# A nanobody against a helix of the FMN reductase SSI4

A surface made largely of alanine offers a binder little to grip. Its methyl groups reward a close fit, while the charged residues around them give up their water only at a cost. This was the problem posed by a site on SSI4 (sulfate starvation-induced protein 4), a putative FMN reductase from Actinomycetes. The structures and binding effects described here were all computed, and none was measured.

The target, possibly one domain of the protein: MAGRVATSLAASGFETSAEVIEVGELGSGLLGWGDPTVGAALATIRAADVLIIATPTYKATYTGLLKLLLDQIGGGELAGLPAIPVQVAAAPQHALAVEVHLRPVLVEIGAACPTTGLFVLDSALAELPTQLDAWGSVNLPAVSALVAARRAVSAPSA

The starting nanobody: QVQLVESGGGLVQPGGSLRLSCAASGITGEIEVMGWYRQAPGKQRELVARSIINSPPKYADSVKGRFTISRDNDKSTVYLQMNSLKPEDTAVYYCNIITYDYRYRYSDRSWGQGTQVTVSS

In silico complex, binder last:
């Protein structure tokens, strides 16, 4: 469910190539330090130009498995990496979970979140392209500008 | 200080091959990512190939099957083998590394100066 939302957002935005981390597939490696598969996932996050964090809504918030992964990222470590928080839920009363619960964790680990969070109802997945068009027209220009600015700062001098 | 030295660029005819090298020195921490980006005149820099530790390499769709990234961890060197070159591959190719020092939880990106690849008949 959440993976389909993130794939659709990447297709409508700015990805010419995307890497997907399925947190549930990281398994018991999340419970300790030094697991090579979790290490590769963290390296992938650090290498990204844009991070899309998509989660189902469990107990009015993000999943515990996602939090286990994010807990391995230090405070401020992402150093302004643009991130888009995305939350998928079965019930509309959780519409603010993306802003109240997910965004603060991303900001704490150092991501820049220049957009509103994207909240998606499970029942509205057929309308996702329309929702993404509306949300994207307002929000994606800010992400594109931030990505371009960060690339310019890290580019070698000619 | 981390220094990256690219080599192997040049002029080649369509269908030809080139091998780019990027040697890194002055590294502290662990090299987690090595990769190649390219920038054609008037275009934005784009990812060509990326090697992340403990992961399969990733390629831009436009180069899959034609380009191969490899690495020599002992020499801190990454290579890009470019086969079946096309005029649209003409660009300045930049090496990039990302290091991570988990003692301080710090990442650092470093870029080379670039090497020109020109494919023309």

Numbering runs sequentially along each chain and follows no antibody scheme. Target residues are always identified as such, and all others belong to the binder. Each mutant was made from, and compared with, the best design so far, called the parent.

## The helix around target Ala47

At the outset, all three of the binder's CDR loops met the helix bearing target Ala43, Thr44, Arg46 and Ala47. The first mutant changed Val33 to Ala in CDR1, and predicted binding increased. Valine had rested against target Ala47, whereas alanine only grazed it. The binder shifted, and framework Tyr37 gained a hydrogen bond to target Asp49 and contact with target Arg151. The smaller side chain probably allowed a better overall seating. This mutant became the parent.

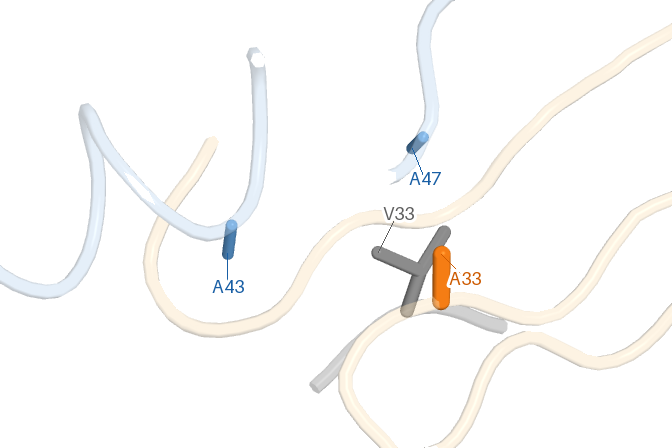
Val33 to Ala beside target Ala43 and Ala47, with the old side chain in gray, the new one in orange and target residues in blue. Dashes in these pictures mark polar contacts in a single prediction; only those that persist from model to model count as bonds in the text.

Ile98 to Tyr with Arg109 to Val, both in CDR3, rendered the binder far less potent in prediction. No reliable pose emerged. Ile98 had lain against target Arg46 and Ala47, while Arg109 had hydrogen-bonded to the backbone of target Arg46, Ala47 and Ala48 and formed a salt bridge with target Asp49. Valine can do neither, and tyrosine may have been too bulky, but the two effects could not be separated.

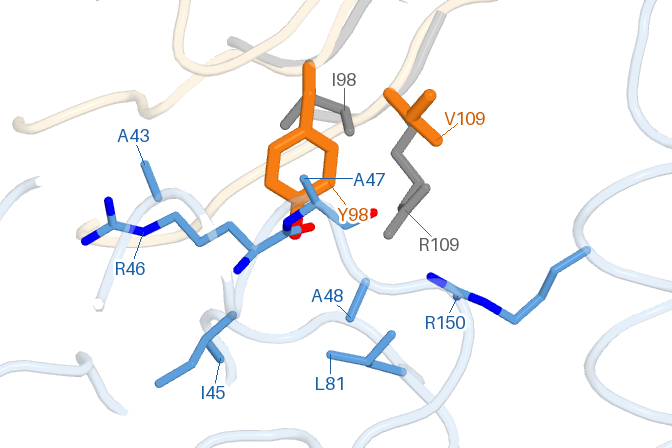
Ile98 to Tyr and Arg109 to Val, laid onto the parent's pose, near target Arg46, Ala47, Ala48 and Arg150.

After Ala33 to Lys with Lys58 to Arg, the modelled interface was plausibly much less stable. The complex could not be placed with confidence. Lys58 had touched target Ser17 and Glu19, and arginine preserved its charge. A long, charged lysine beside target Ala47 was the likelier offender, although neither swap was tested alone.

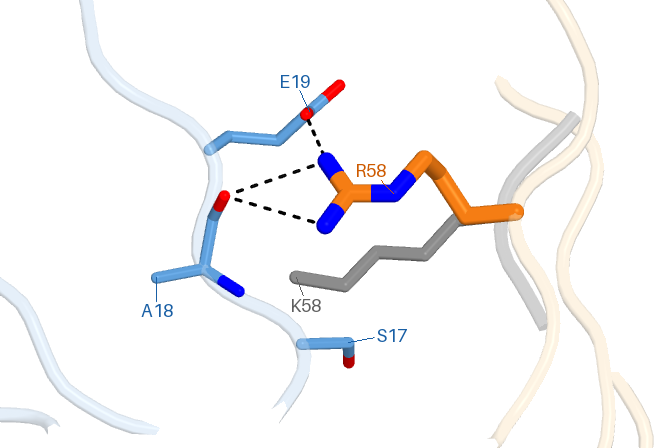
Lys58 to Arg beside target Ser17, Ala18 and Glu19.

## CDR2 and the helix face

For Ser55 to Glu, the predicted change in binding was a decrease. Serine had skimmed target Ala40 and Thr44. Glutamate made fuller contact with target Ala40, while Lys58 lost its contact with target Ser17. That small exchange did not clearly explain the result.

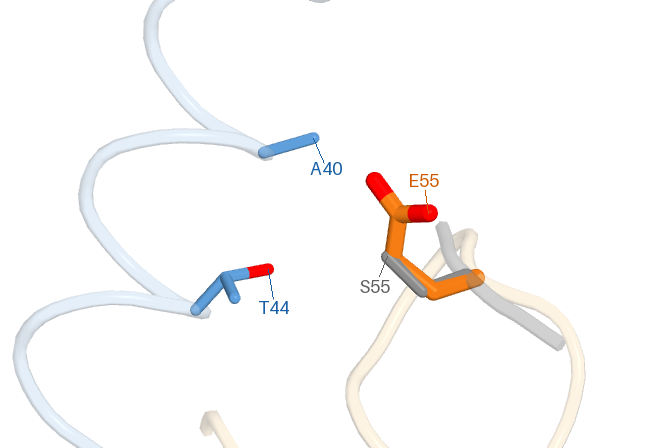
Ser55 to Glu near target Ala40 and Thr44.

Ile52 to Ser left the binder less potent by prediction. Isoleucine had covered target Ala43, Thr44 and Ala47, but serine only brushed the last of these. Contacts made by Glu32, Lys58 and Asp61 also lapsed. A small hydroxyl side chain was apparently a poor substitute for hydrocarbon on this methyl-rich patch.

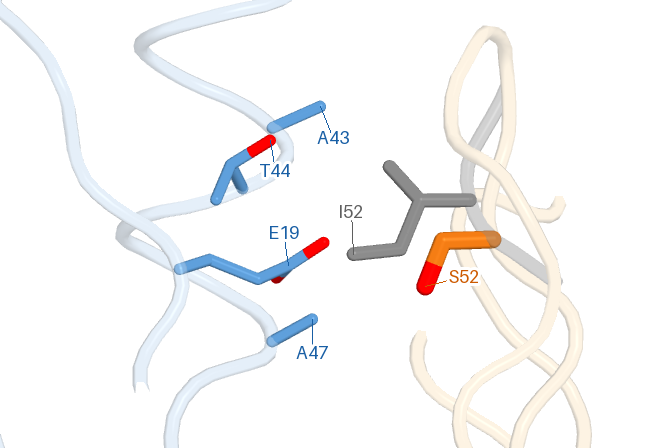
Ile52 to Ser facing target Ala43, Thr44 and Ala47.

With Ile52 to Pro, the computed interface was plausibly far less stable. No dependable pose was found. Proline is nonpolar, but its ring folds back onto the backbone, so it probably could not cover the same three target residues and may also have distorted CDR2.

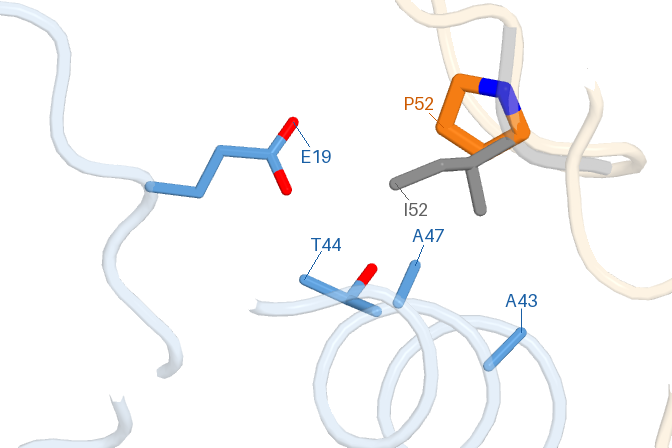
Ile52 to Pro, laid onto the parent's pose, facing target Ala43, Thr44 and Ala47.

## The charged borders

Ser107 to Asp in CDR3 brought a large decrease in predicted binding. Serine had sat lightly against target Arg46 and Glu77, and the mutant had no convincing pose. Although aspartate might have paired with the arginine, repulsion from the glutamate may have dominated.

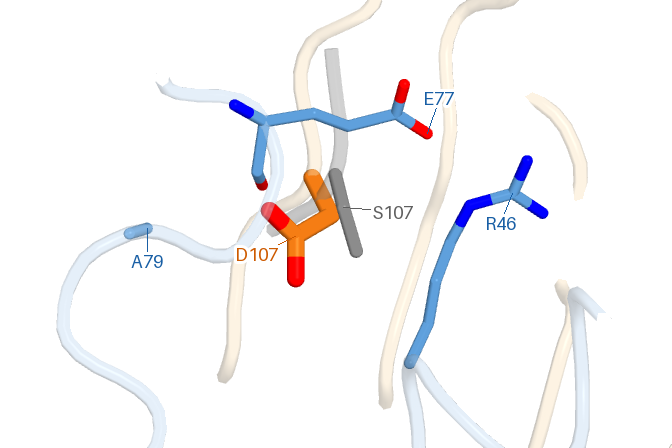
Ser107 to Asp near target Arg46, Glu77 and Ala79.

Arg50 to Lys with Tyr59 to Trp made the binder neither more nor less potent in the model. Like arginine, lysine hydrogen-bonded to the backbone of target Ala47 and paired with target Asp49, though it lost the close packing against that alanine. Tryptophan, like tyrosine, scarcely reached target Ser17. The main polar interactions survived, and the parent was retained.

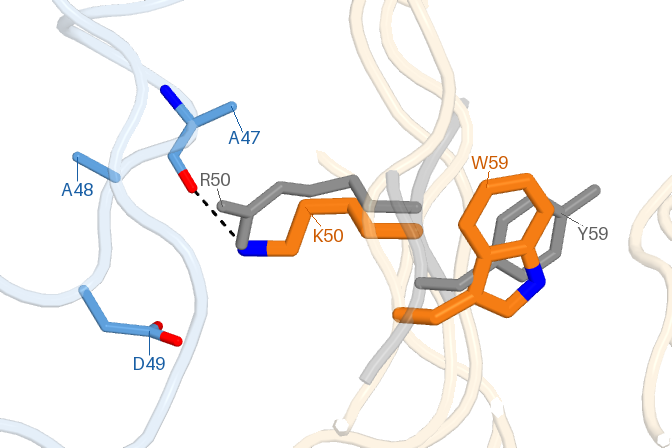
Arg50 to Lys and Tyr59 to Trp, with target Ala47, Ala48 and Asp49.

Following Tyr100 to Phe with Arg109 to Asn, the predicted interface was plausibly less stable. Phenylalanine still lay against target Arg46 and Glu77 but lacked the hydroxyl that had bonded to them. Asparagine lost the backbone hydrogen bonds and salt bridge of Arg109 and merely grazed target Ser154. The binder moved, and Tyr37 left target Asp49 and Arg151. A new salt bridge from Arg105 to target Glu77 evidently did not compensate.

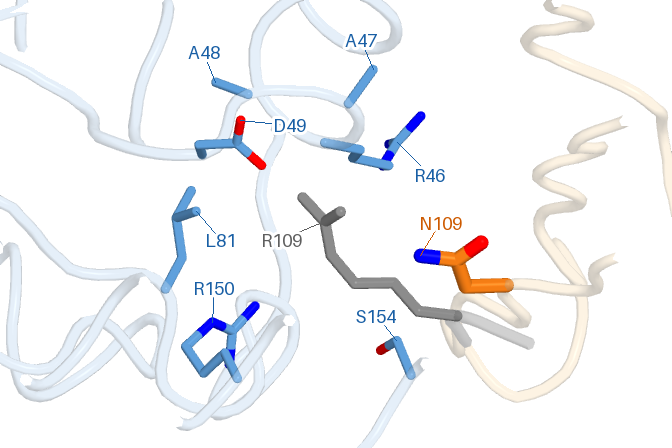
Arg109 to Asn near target Arg46, Ala47, Ala48, Asp49 and Ser154.

For Arg50 to Leu with Lys58 to Arg, predicted binding was essentially unchanged, and the parent stayed. Leucine gave up the bonds to target Ala47 and Asp49, while Arg58 added a salt bridge to target Glu19. Loss and gain may have cancelled. That arginine was tolerated here also strengthened the suspicion against Lys33 in the earlier pair.

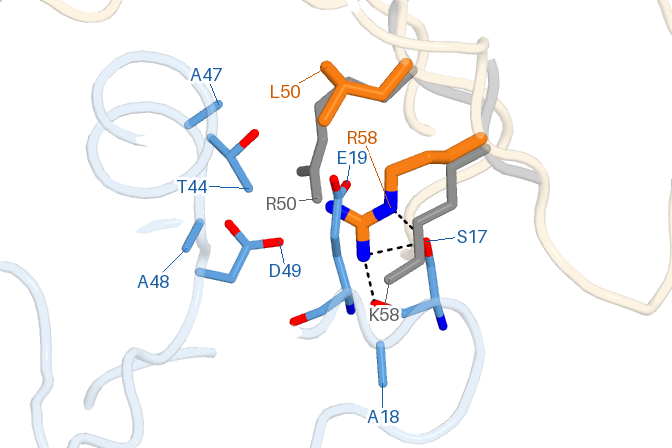
Arg50 to Leu and Lys58 to Arg, with target Ser17, Glu19, Ala47 and Asp49.

## CDR1 and target Arg46

Glu32 to Ile with Tyr106 to Ser left the binder about as potent as the parent in prediction. Isoleucine traded a salt bridge with target Arg46 for nonpolar contact with target Leu42, while still touching target Ala43. Ser106 brushed target Gln72, Gly74 and Glu77, where tyrosine had made no steady contact. The pose shifted, bringing Ile52 against target Ala40 but pulling Tyr37 from its partners. Neither swap was kept.

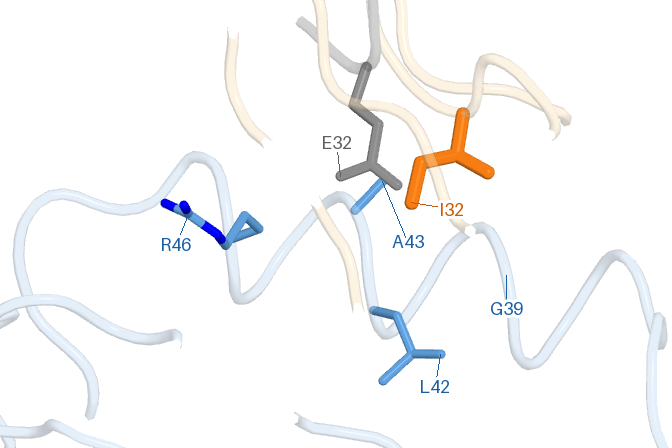
Glu32 to Ile near target Leu42, Ala43 and Arg46.

After Glu32 to Gln with Ser55 to Glu, the modelled interface was plausibly more stable. Glutamine stayed against target Ala43 and Arg46, replacing the salt bridge with a hydrogen bond. Glu55 touched target Ala40, though it lay near the like charge of target Glu19. Ser107 gained contact with target Arg46 and a hydrogen bond to the backbone of target Glu77, while Tyr100 lost its bond to that glutamate.

Since Glu55 alone had been unfavorable, the comparison pointed to Gln32, at least in this pairing. A neutral amide may have been cheaper to bury than a carboxylate. Both swaps entered the parent.

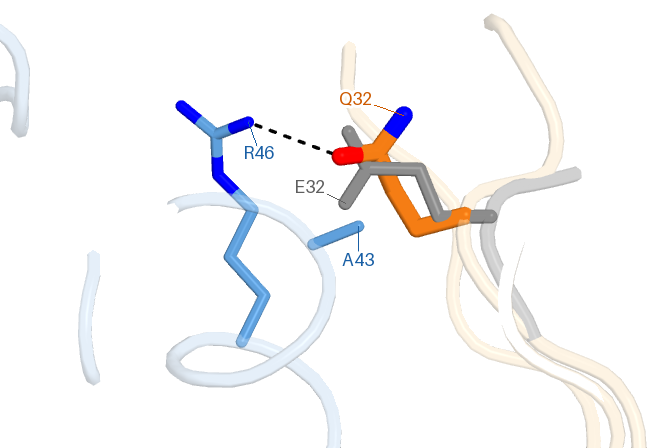
Glu32 to Gln beside target Ala43 and Arg46.

Gln32 to Ile with Glu55 back to Ser produced a large decrease in predicted binding. Isoleucine again turned to target Leu42 and Ala43, forfeiting the hydrogen bond to target Arg46, and serine hardly reached target Ala40. Again the binder shifted and Tyr37 lost target Asp49 and Arg151. Both Ile32 mutants thus moved alike, although this one faced a better parent and retained Tyr106.

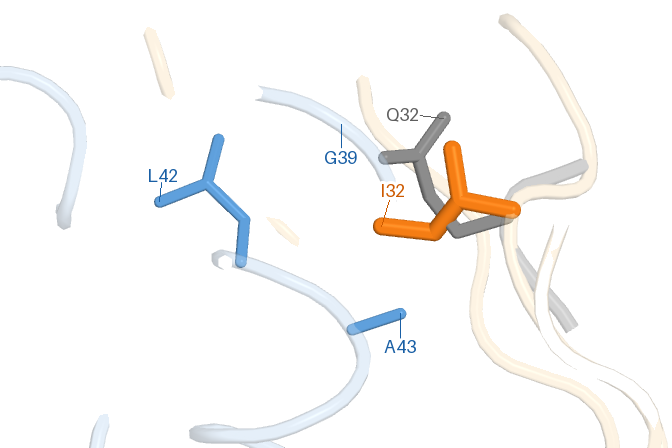
Gln32 to Ile near target Gly39, Leu42 and Ala43, with the parent laid onto the new pose.

## The rim and the packed center

Tyr59 to Arg rendered the binder less potent by prediction. Neither side chain made steady contact with the target, so the contacts offered no explanation.

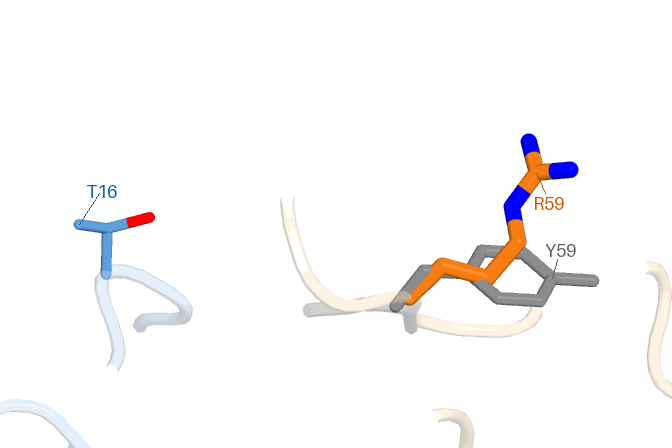
Tyr59 to Arg, with target Thr16.

With Ile53 to Leu and Tyr100 to Ile, the computed interface was plausibly much less stable. The mutant yielded no trustworthy pose. Ile53 had touched target Ala43, and the ring of Tyr100 had lain against target Arg46 and Glu77. Phenylalanine had earlier preserved that packing, so a flat ring may matter, but the leucine could also have contributed.

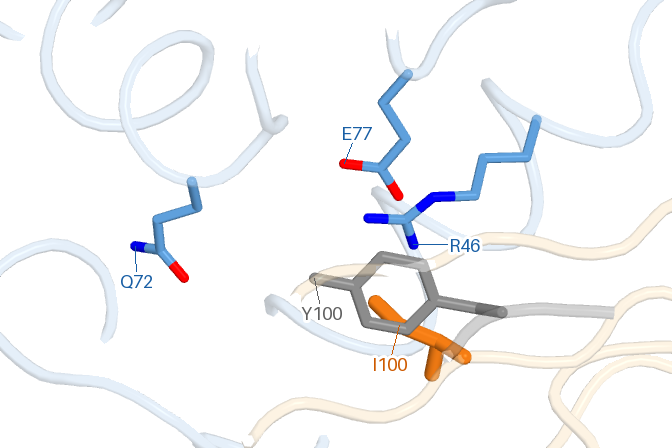
Tyr100 to Ile near target Arg46, Gln72 and Glu77.

For Ile52 to Leu, predicted binding decreased. Leucine reached target Ala43, Thr44 and Ala47 only lightly, and Glu55 lost target Ala40, although Lys58 gained contact with target Glu19. Because the two isomers share size and nonpolar character, the shape of isoleucine, branched next to the backbone, seemed to be what suited this patch.

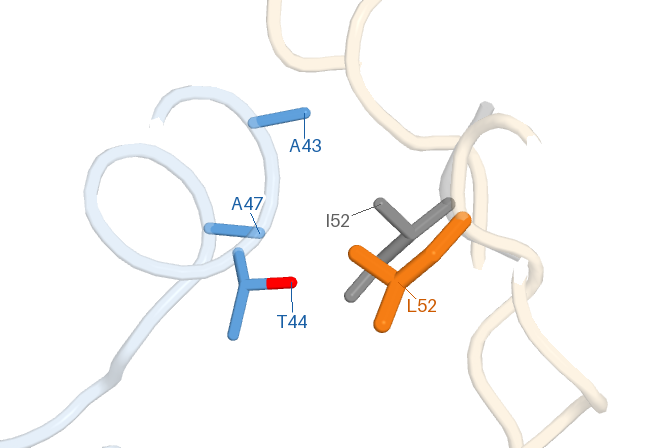
Ile52 to Leu facing target Ala43, Thr44 and Ala47.

Gln32 to Arg with Arg109 to Lys made the binder far less potent in the model. No credible pose remained. The first swap put a positive charge where glutamine had bonded to target Arg46. The second kept its charge but removed the guanidinium group, which can donate hydrogen bonds to several backbone carbonyls at once. Either could have been responsible.

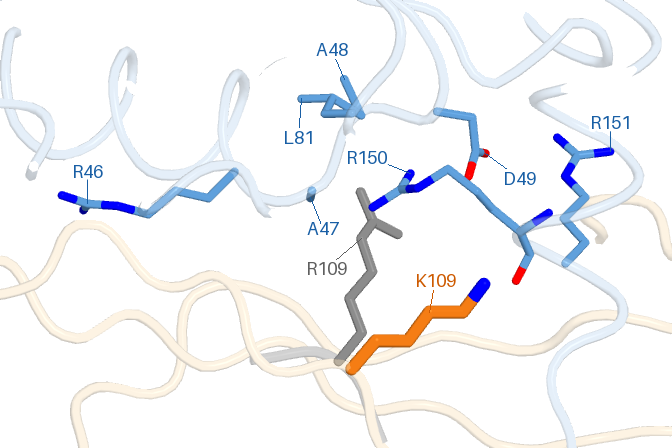
Arg109 to Lys, laid onto the parent's pose, near target Arg46, Ala47, Ala48 and Asp49.

After Asn54 to Gly with Tyr106 to Thr, the predicted interface was plausibly more stable. Position 54 only grazed target Ala40 before and after, and position 106 did the same with target Glu77. Framework Leu47 gained contact with target Glu15. Smaller side chains may have eased the loops into place, but the contacts explained little, and neither swap could be credited alone. Both were kept.

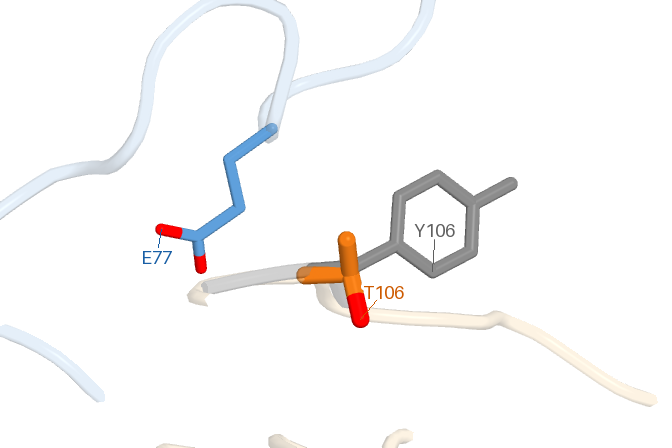
Tyr106 to Thr near target Glu77.

## What the site favors

That last mutant was the best overall, with a confidently modelled interface and far better predicted binding than the start. It carried Gln32, Ala33, Gly54, Glu55 and Thr106.

Its sequence: QVQLVESGGGLVQPGGSLRLSCAASGITGEIQAMGWYRQAPGKQRELVARSIIGEPPKYADSVKGRFTISRDNDKSTVYLQMNSLKPEDTAVYYCNIITYDYRYRTSDRSWGQGTQVTVSS

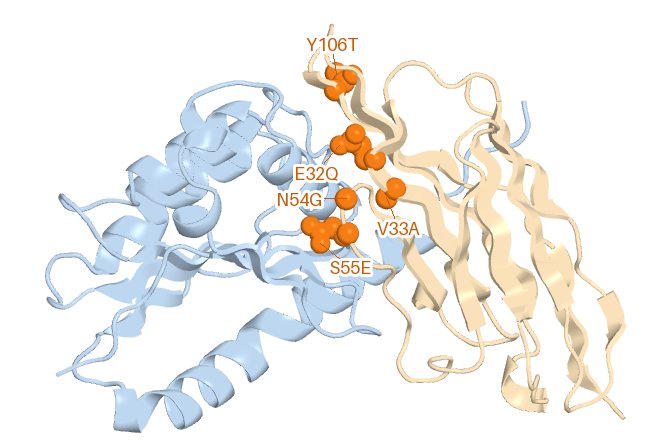
The final complex, with the target in pale blue, the binder in pale orange and the side chains that differ from the start as orange spheres.

The predictions favored a close nonpolar fit over target Ala43, Thr44 and Ala47, with isoleucine at 52 and a small alanine at 33, supported by Ile53 and Ile98. Around target Arg46 and Glu77 they favored neutral partners: glutamine at 32 (alongside Glu55), tyrosine at 100 and serine at 107. Arg109 bonded to the backbone at the end of the target helix and to target Asp49, and every mutant that replaced it fared worse, though each carried a second swap. Framework Tyr37 extended the interface to target Asp49 and Arg151, while positions 50 and 58 allowed some variation.

The predictions argued against serine, proline or even leucine at 52, aspartate at 107, arginine at 59 and Glu55 alongside Glu32. Less certainly, since the evidence came from paired swaps, they disfavored positive charge at 32 or 33, a bulky ring at 98 and loss of the ring at 100.